The target was a bacterial L-2-amino-thiazoline-4-carboxylic acid hydrolase.

Target sequence: MKLSDKETLEYFHRSYTAVDGLWFVKVEEKYGFDTALDIDKKVWEVMPKIQSRFLKNKLKLDNGIKALIECFKVKLKLDSFKFKTEKLNEHKIKIIIHSCPWHNIMIKSGRIDLSKKVGSTICNTEYMIWAKEFGDNITFKLEKQICKGQGPCIIIFEEISKSRA

Starting minibinder sequence: GAAERLRRFADEFRRLARDGTVDELAAAWDRFLDVLDELIERADNNAELQELYAANAEVTQLFQRLLPRLMAREARRGGGHHHHHHHHH

This is the structural model for those sequences.
């Protein structure tokens, strides 16, 4: 076997995204778009729990916004997102995604309409669950989305104090 | 500069949409994404980043208009272009 670690990662990432996309398309073909989207949403209500709990264990992290950001950055990197982070303050972090592998795949397939509809539903669900896995006092906001043509995706995670100030 | 390097892909995309194949245009898109990532990684300041983001939006919007037209043209020529299953989904 002559694959590098990078090529091995690429193989599994491409396989995983293809399986997810093929399931969506096959359900859509048989039961229609709305059913496929509903099922895909249910998948992505669970995937953040699987991914975040694995990463918390491997990185030996607890809860809280710092742990969330460390795990989330690793998840984005492993999934081949290209992004930068900006610390707005100790309780509020901005993540700027300039390349989304899901969006890129849908563009290359000529399915930009799919990217818009799926992205608006799935990303909101996914990122909300990521935040909740690290604390009930962590909120998320998806200010801009690539798939809606608004420039890079802008995700804000913010840790709210218990005093509800 | 760096943003102009991204914008030059627009000329290549227009040429490929006119004279090339869906596979060739998709490959050019992959090269565009590689260059985009390289330039954003190298960016030294926020102003440069904003120019790169703007260029990306412009070039991506062009690609989004061109690709479906080329796919439709290839489909009318007898459907010899089912390259998308080869590309995954």
């Amino acid at each position: 076997m002559k694959l590098s670690d990078k090529e091995t990662l690429e193989y599994f990432h491409r396989s995983y995204t293809a399986v997810d996309g093929l399931w969506f398309v096959k359900v859509e073909e048989k039961y229609g778009f709305d059913t496929a989207l509903d099922i895909d949403k249910k998948v992505w209500e669970v995937m953040p729990k699987i991914q975040s709990r694995f990463l918390k264990n491997k990185l030996k992290l607890d809860n809280g916004i710092k742990a969330l950001i460390e795990c989330f950055k690793v998840k984005l990197k492993l999934d081949s997102f290209k992004f930068k982070t900006e610390k707005l303050n100790e309780h509020k972090i901005k993540i700027i995604i300039h390349s989304c592998p899901w969006h890129n795949i849908m563009i290359k397939s000529g399915r930009i309409d799919l990217s818009k509809k799926v992205g608006s539903t799935i990303c909101n669900t996914e990122y909300m669950i990521w935040a909740k896995e690290f604390g009930d006092n962590i909120t998320f906001k998806l200010e801009k989305q690539i798939c809606k043509g608004q420039g890079p995706c802008i995700i804000i995670f913010e840790e709210i104090s218990k005093s509800r100030a | 500069g760096a943003a102009e390097r991204l914008r030059r892909f627009a000329d290549e995309f227009r040429r490929l949409a006119r004279d090339g194949t869906v596979d060739e245009l998709a490959a050019a898109w992959d090269r565009f994404l590689d260059v985009l990532d390289e330039l954003i990684e190298r960016a030294d300041n926020n102003a440069e980043l904003q120019e790169l983001y703007a260029a990306n939006a412009e070039v991506t919007q062009l690609f989004q208009r061109l690709l479906p037209r080329l796919m439709a043209r290839e489909a009318r020529r007898g459907g010899g272009h089912h390259h998308h299953h080869h590309h995954h989904h």

All structures and binding changes described here were predicted by computation, and none was measured.

Under the first trial's mutation, T60F, interaction with the target was predicted to be strongly disfavoured. T60, on the binder's helix 3, had only grazed target I107, and with phenylalanine there the binder could not be placed reliably. The ring may have needed more room than that spot offered. The starting design remained the template.

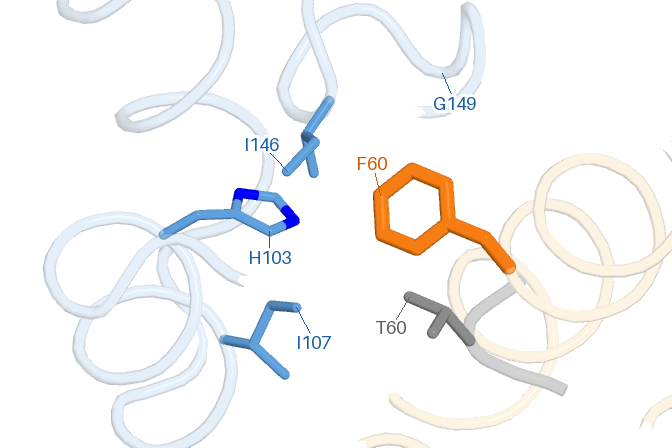
T60F, with the old side chain in gray, the new one in orange, and target H103, I107, I146 and G149 in blue. These views use one predicted model apiece and draw its polar contacts as dashes; some don't hold up in repeat predictions, and the text doesn't count them.

The D30W+I40Q+F63S+H89Y variant's predicted engagement with the target faded sharply, leaving no trustworthy binding mode. In the template, helix 2 had supplied a salt bridge from D30 to target K108 and packing from I40 against target K84 and H98, while F63 on helix 3 lay against target I107. H89, at the end of the binder's tail, had no stable partner. Giving up a charge pair and nonpolar packing together was probably too costly.

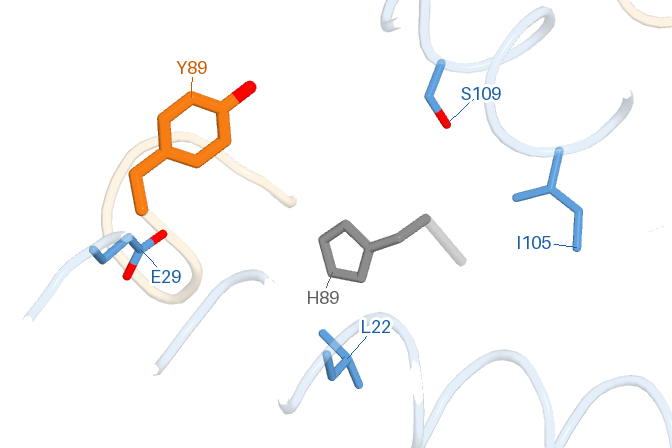
H89Y, with the variant overlaid on the earlier pose, near target L22, E29, I105 and S109.

With Y53G+Q64F+L67W+H89I, the modelled association seemed to deteriorate badly, and no convincing complex emerged. Along binder helix 3, Y53, Q64 and L67 had rested on target P152, I112 and K108, respectively. Glycine removed a ring and tends to weaken helices, while the new aromatics may have crowded the interface, but I could not separate these effects.

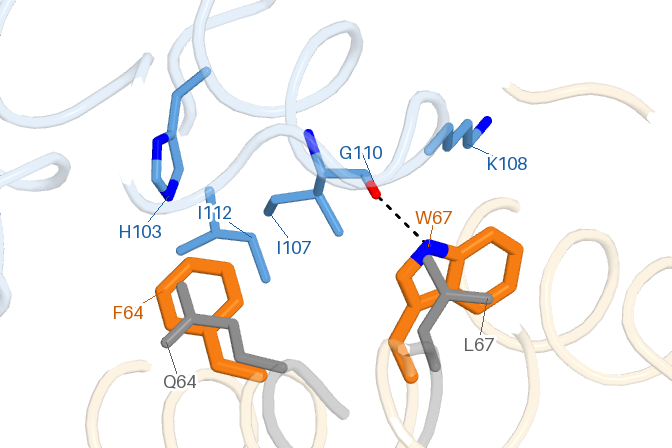
L67W and Q64F beside target H103, I107, K108, G110 and I112.

The next change was E41Q, and its predicted effect was a tighter hold on the target. E41 on helix 2 had merely brushed target K84, whereas glutamine hydrogen-bonded to the backbone of target F83. An amide can donate a hydrogen bond and a carboxylate cannot, which plausibly explained the gain. This variant became the template.

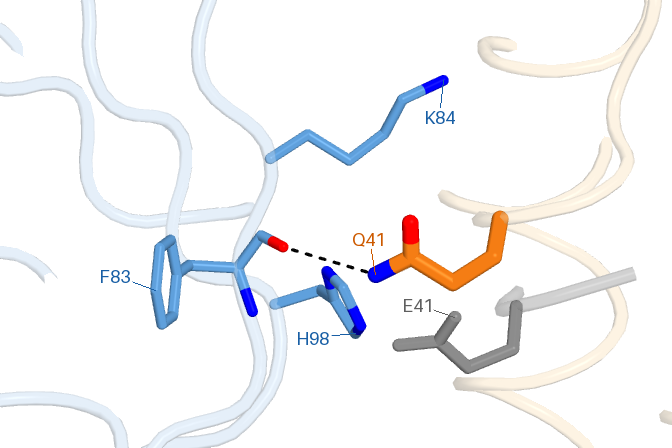
E41Q with target F83, K84 and H98.

I judged D30I+L33S+I40T+H86S a heavy loser for predicted binding. It removed the charge that had paired with target K108 and put small polar side chains where L33 had met target N104 and I40 had met target K84 and H98. The binder no longer docked with any certainty. Since H86 in its tail had made no lasting contact, I suspected the helix 2 mutations.

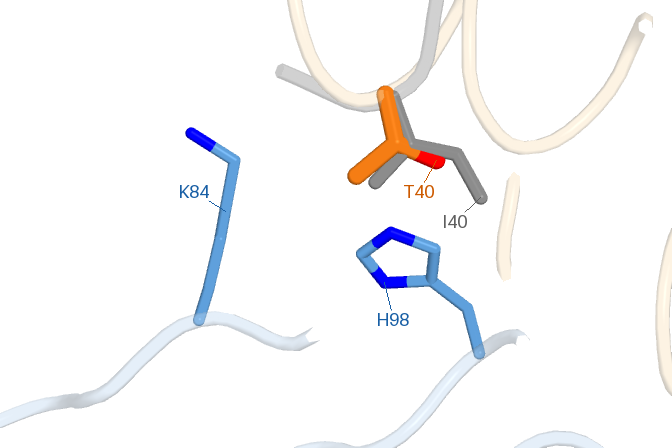
I40T next to target K84 and H98.

In mutant Q64R, computed target binding was diminished. Arginine lay against target I107 and I112 just as glutamine had, and binder L36 even gained contact with target H98, so the contacts did not explain the decline. A positive charge may have been unwelcome beside those isoleucines.

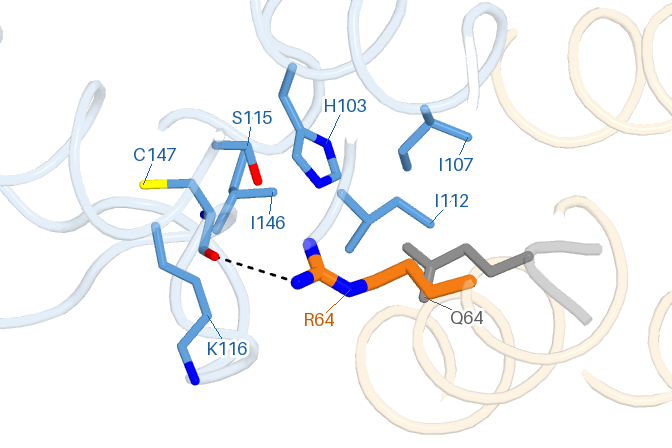
Q64R among target residues including H103, I107, I112 and K116.

Under L33H+I40L+Q64M+H89K, interaction was expected to be heavily disfavoured, and the binder's position became uncertain. The mutations replaced the side chains facing target N104, K84 and H98, and I107 and I112, all at once. Even leucine for isoleucine alters the shape of a packing surface, but no single mutation could be blamed. The template still carried only E41Q.

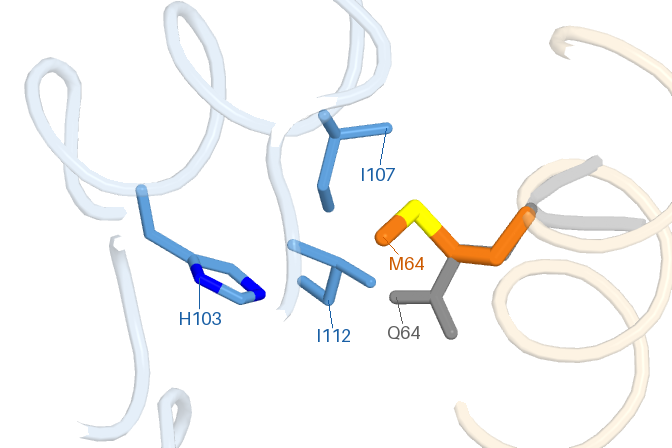
Q64M, with the variant superimposed on the earlier pose, near target H103, I107 and I112.

The A26K+L49E variant's predicted engagement intensified. A26 on helix 2 had scarcely reached target K108, but the longer lysine lay against it and hydrogen-bonded to its backbone. On helix 3, glutamate turned L49's glancing contact with target K84 into a salt bridge. The binder shifted and its M71 left target S109, a loss the new polar contacts apparently outweighed. Both mutations joined the template.

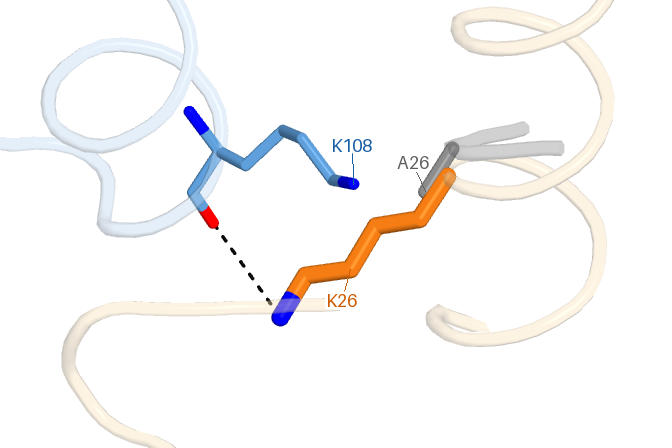
A26K alongside target K108.

With W29F+I40L+R42E+E49L, the computed association seemed to deteriorate severely. Binder F29 kept tryptophan's contacts with target I107 and K108, and position 42 had no steady partner before or after. However, E49L undid the salt bridge to target K84, and L40 stopped packing against that lysine, though it retained the backbone hydrogen bond. The binder moved, its F63 reaching target K108 and its Q41 losing target F83. I read this mainly as a weakened grip around target K84.

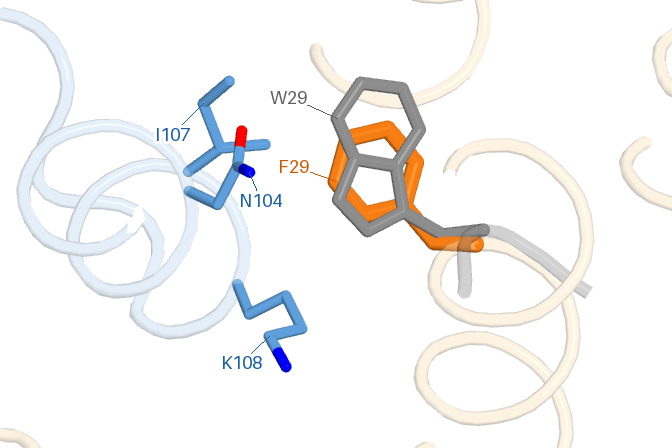
W29F facing target N104, I107 and K108.

The change D37L+H88L+H89S left the predicted hold much looser. On helix 2, leucine still touched target K82 but could not reproduce D37's hydrogen bond to target H98. The binder repositioned, losing the bonds from I40 and Q41 to target K84 and F83. New contacts, from tail residue L88 to target G21 and from binder Y53 to target H98, apparently could not make up for that.

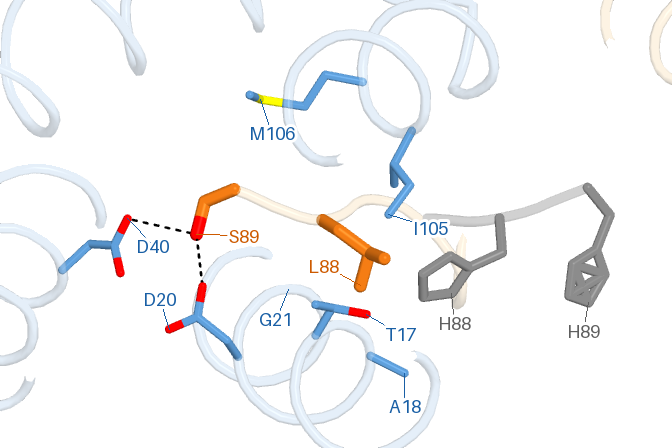
H88L and H89S, with the old binder overlaid on the new pose, near target residues including T17, A18, G21 and I105.

I counted L36M+Q41Y a serious loser for modelled binding. Neither new helix 2 side chain found a consistent partner. L36 had only skimmed target H98, but Q41 had bonded to the backbone of target F83, and as the binder shifted, I40's backbone bond to target K84 went too. Hydrogen bonding along this target strand again appeared to matter.

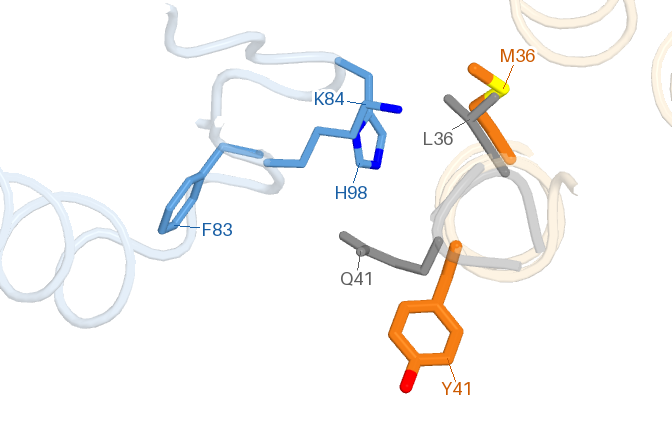
Q41Y and L36M with target F83, K84 and H98.

For mutant K26E+E49Y+H86T+H87Q, predicted binding was diminished. Binder E26 hardly reached target K108, and Y49 traded the salt bridge with target K84 for a hydrogen bond and packing. The mutated tail positions stayed marginal. Elsewhere, binder D34 gained a salt bridge to target K82 and binder A43 a backbone bond to target K84, but W29 and L33 came away from target I107 and N104. The gains at the target's strand seemed not to repay the losses at its helix.

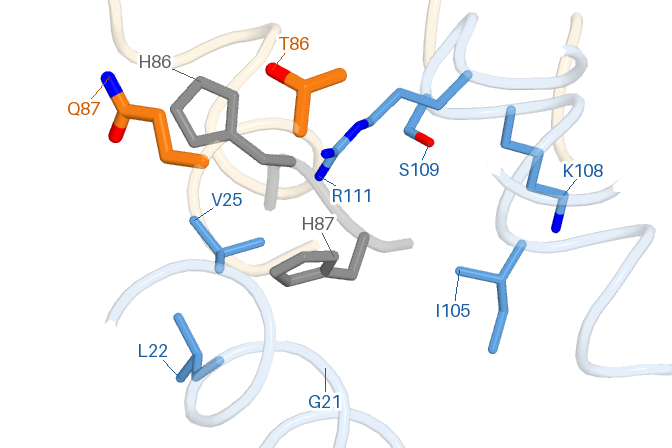
H86T and H87Q near target residues including L22, V25, K108 and S109.

Under I40Q+L67Q, interaction was predicted to be greatly disfavoured. Binder Q40 kept contact with target H98 but lost both the packing and the backbone bond at target K84. On helix 3, Q67 replaced leucine's packing against target K108 with a hydrogen bond to its backbone, while binder K26 lost its own bond there. Both sites may have preferred nonpolar side chains. The template stayed at A26K+E41Q+L49E.

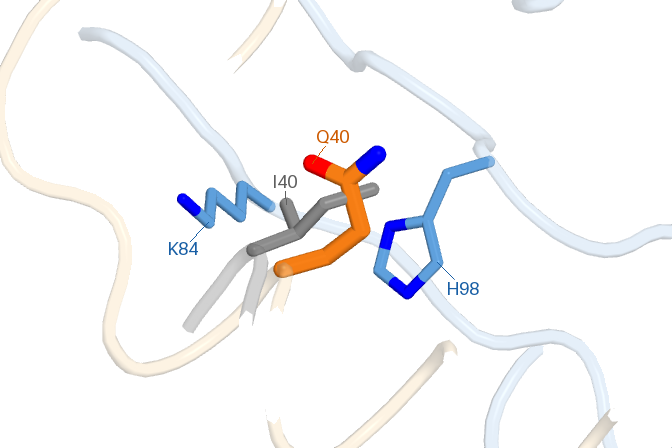
I40Q beside target K84 and H98.

The W29F+L33D+A57L+Q61R variant's engagement intensified in the prediction. On helix 2, D33 exchanged leucine's contact with target N104 for a salt bridge to target K82 and a hydrogen bond to target S99, while F29 covered target N104 as well as I107 and K108. Previously idle positions on helix 3 now reached the target loop at G149, L57 by packing and R61 by a hydrogen bond to its backbone. Binder D34 also paired with target K82, and L36 and F63 picked up target H98 and K108, respectively. Acids beside a lysine and a broader footprint both made chemical sense, though no mutation was tested alone. All four were carried forward.

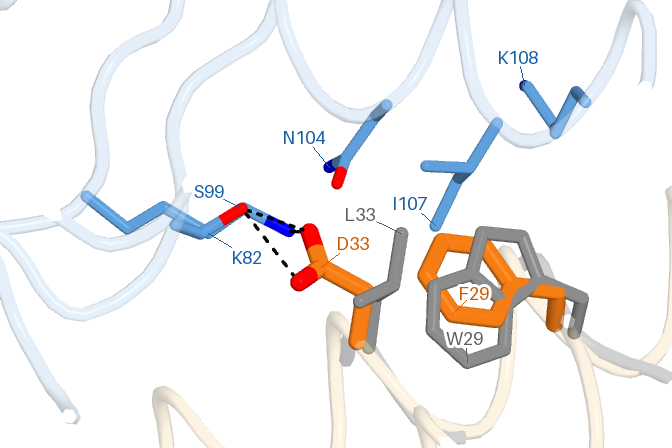
W29F and L33D with target K82, S99, N104, I107 and K108.

With D34E+D37S+Y53W, the modelled association seemed to deteriorate. Binder E34 preserved the salt bridge to target K82, but S37 lost aspartate's hydrogen bond to target H98. W53 spread beyond tyrosine's contact with target P152 onto target H98, I146 and G151. The binder shifted, and its L36, I40 and L57 lost their packing against target H98, K84 and G149, respectively. The larger ring may have won its contacts at its neighbours' expense.

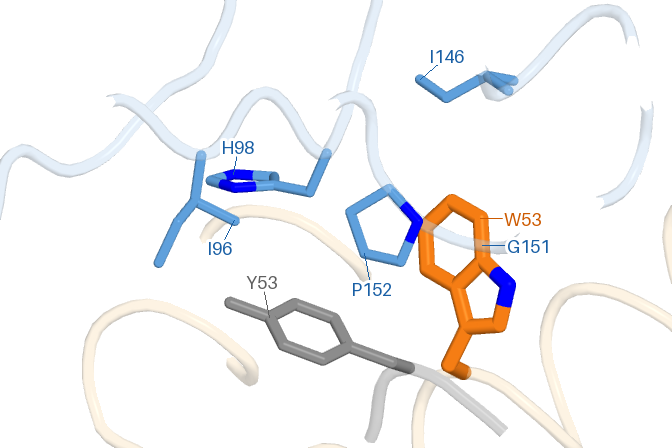
Y53W among target I96, H98, I146, G151 and P152.

The change I40V+L67I+H85F made the predicted hold tighter. Valine, smaller than isoleucine but still nonpolar and beta-branched, kept the packing against target K84 and H98 and restored a backbone bond to K84 that the template had lacked. Binder Y53 also gained contact with target H98. In contrast, I67 only brushed target I107 and K108, F85 only grazed target V25, and binder K26 lost its bond to target K108. I suspected that valine let helix 2 seat better, though the trial did not isolate it.

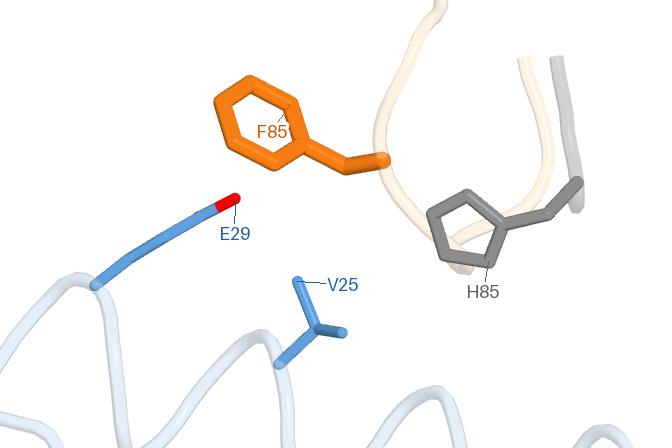
H85F, with the old binder superimposed on the new pose, near target V25 and E29.

That variant was the best overall, carrying A26K+W29F+L33D+I40V+E41Q+L49E+A57L+Q61R+L67I+H85F. Its predicted binding was far better than the starting design's, and its interface was modelled with confidence.

Final sequence: GAAERLRRFADEFRRLARDGTVDELKAAFDRFDDVLDELVQRADNNAEEQELYAANLEVTRLFQRLIPRLMAREARRGGGHHHHFHHHH

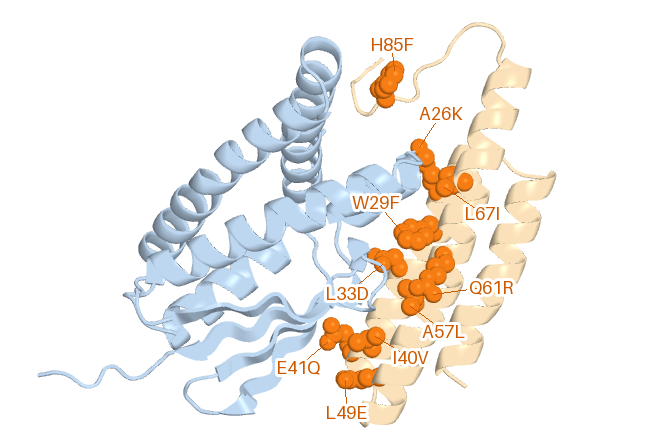
The whole final complex, with the target in pale blue, the binder in pale orange, and side chains that differ from the start as orange spheres.

Taken together, the predictions favoured a binder that met the target's lysines with acids: D30 for target K108, D33 and D34 for target K82, and E49 for target K84. They also favoured hydrogen bonds to the target's strands, from binder D37 to target H98 and from binder Q41 to the backbone of target F83, with E41Q the only gain traced to a single mutation. Between those residues, position 40 did best as valine or isoleucine. Glutamine, threonine and leucine appeared there only in much poorer variants, although always alongside other mutations.

For packing, the favoured binder set F29 and F63 against target I107 and K108, a neutral Q64 against target I107 and I112, and Y53 against target I96, H98 and P152, with L57 and R61 extending to target G149. The histidine tail offered little steady contact. The predictions argued directly against phenylalanine at binder position 60 and arginine at 64, and more tentatively against combinations that added large rings to helix 3 or loosened helix 2 from target F83 and K84.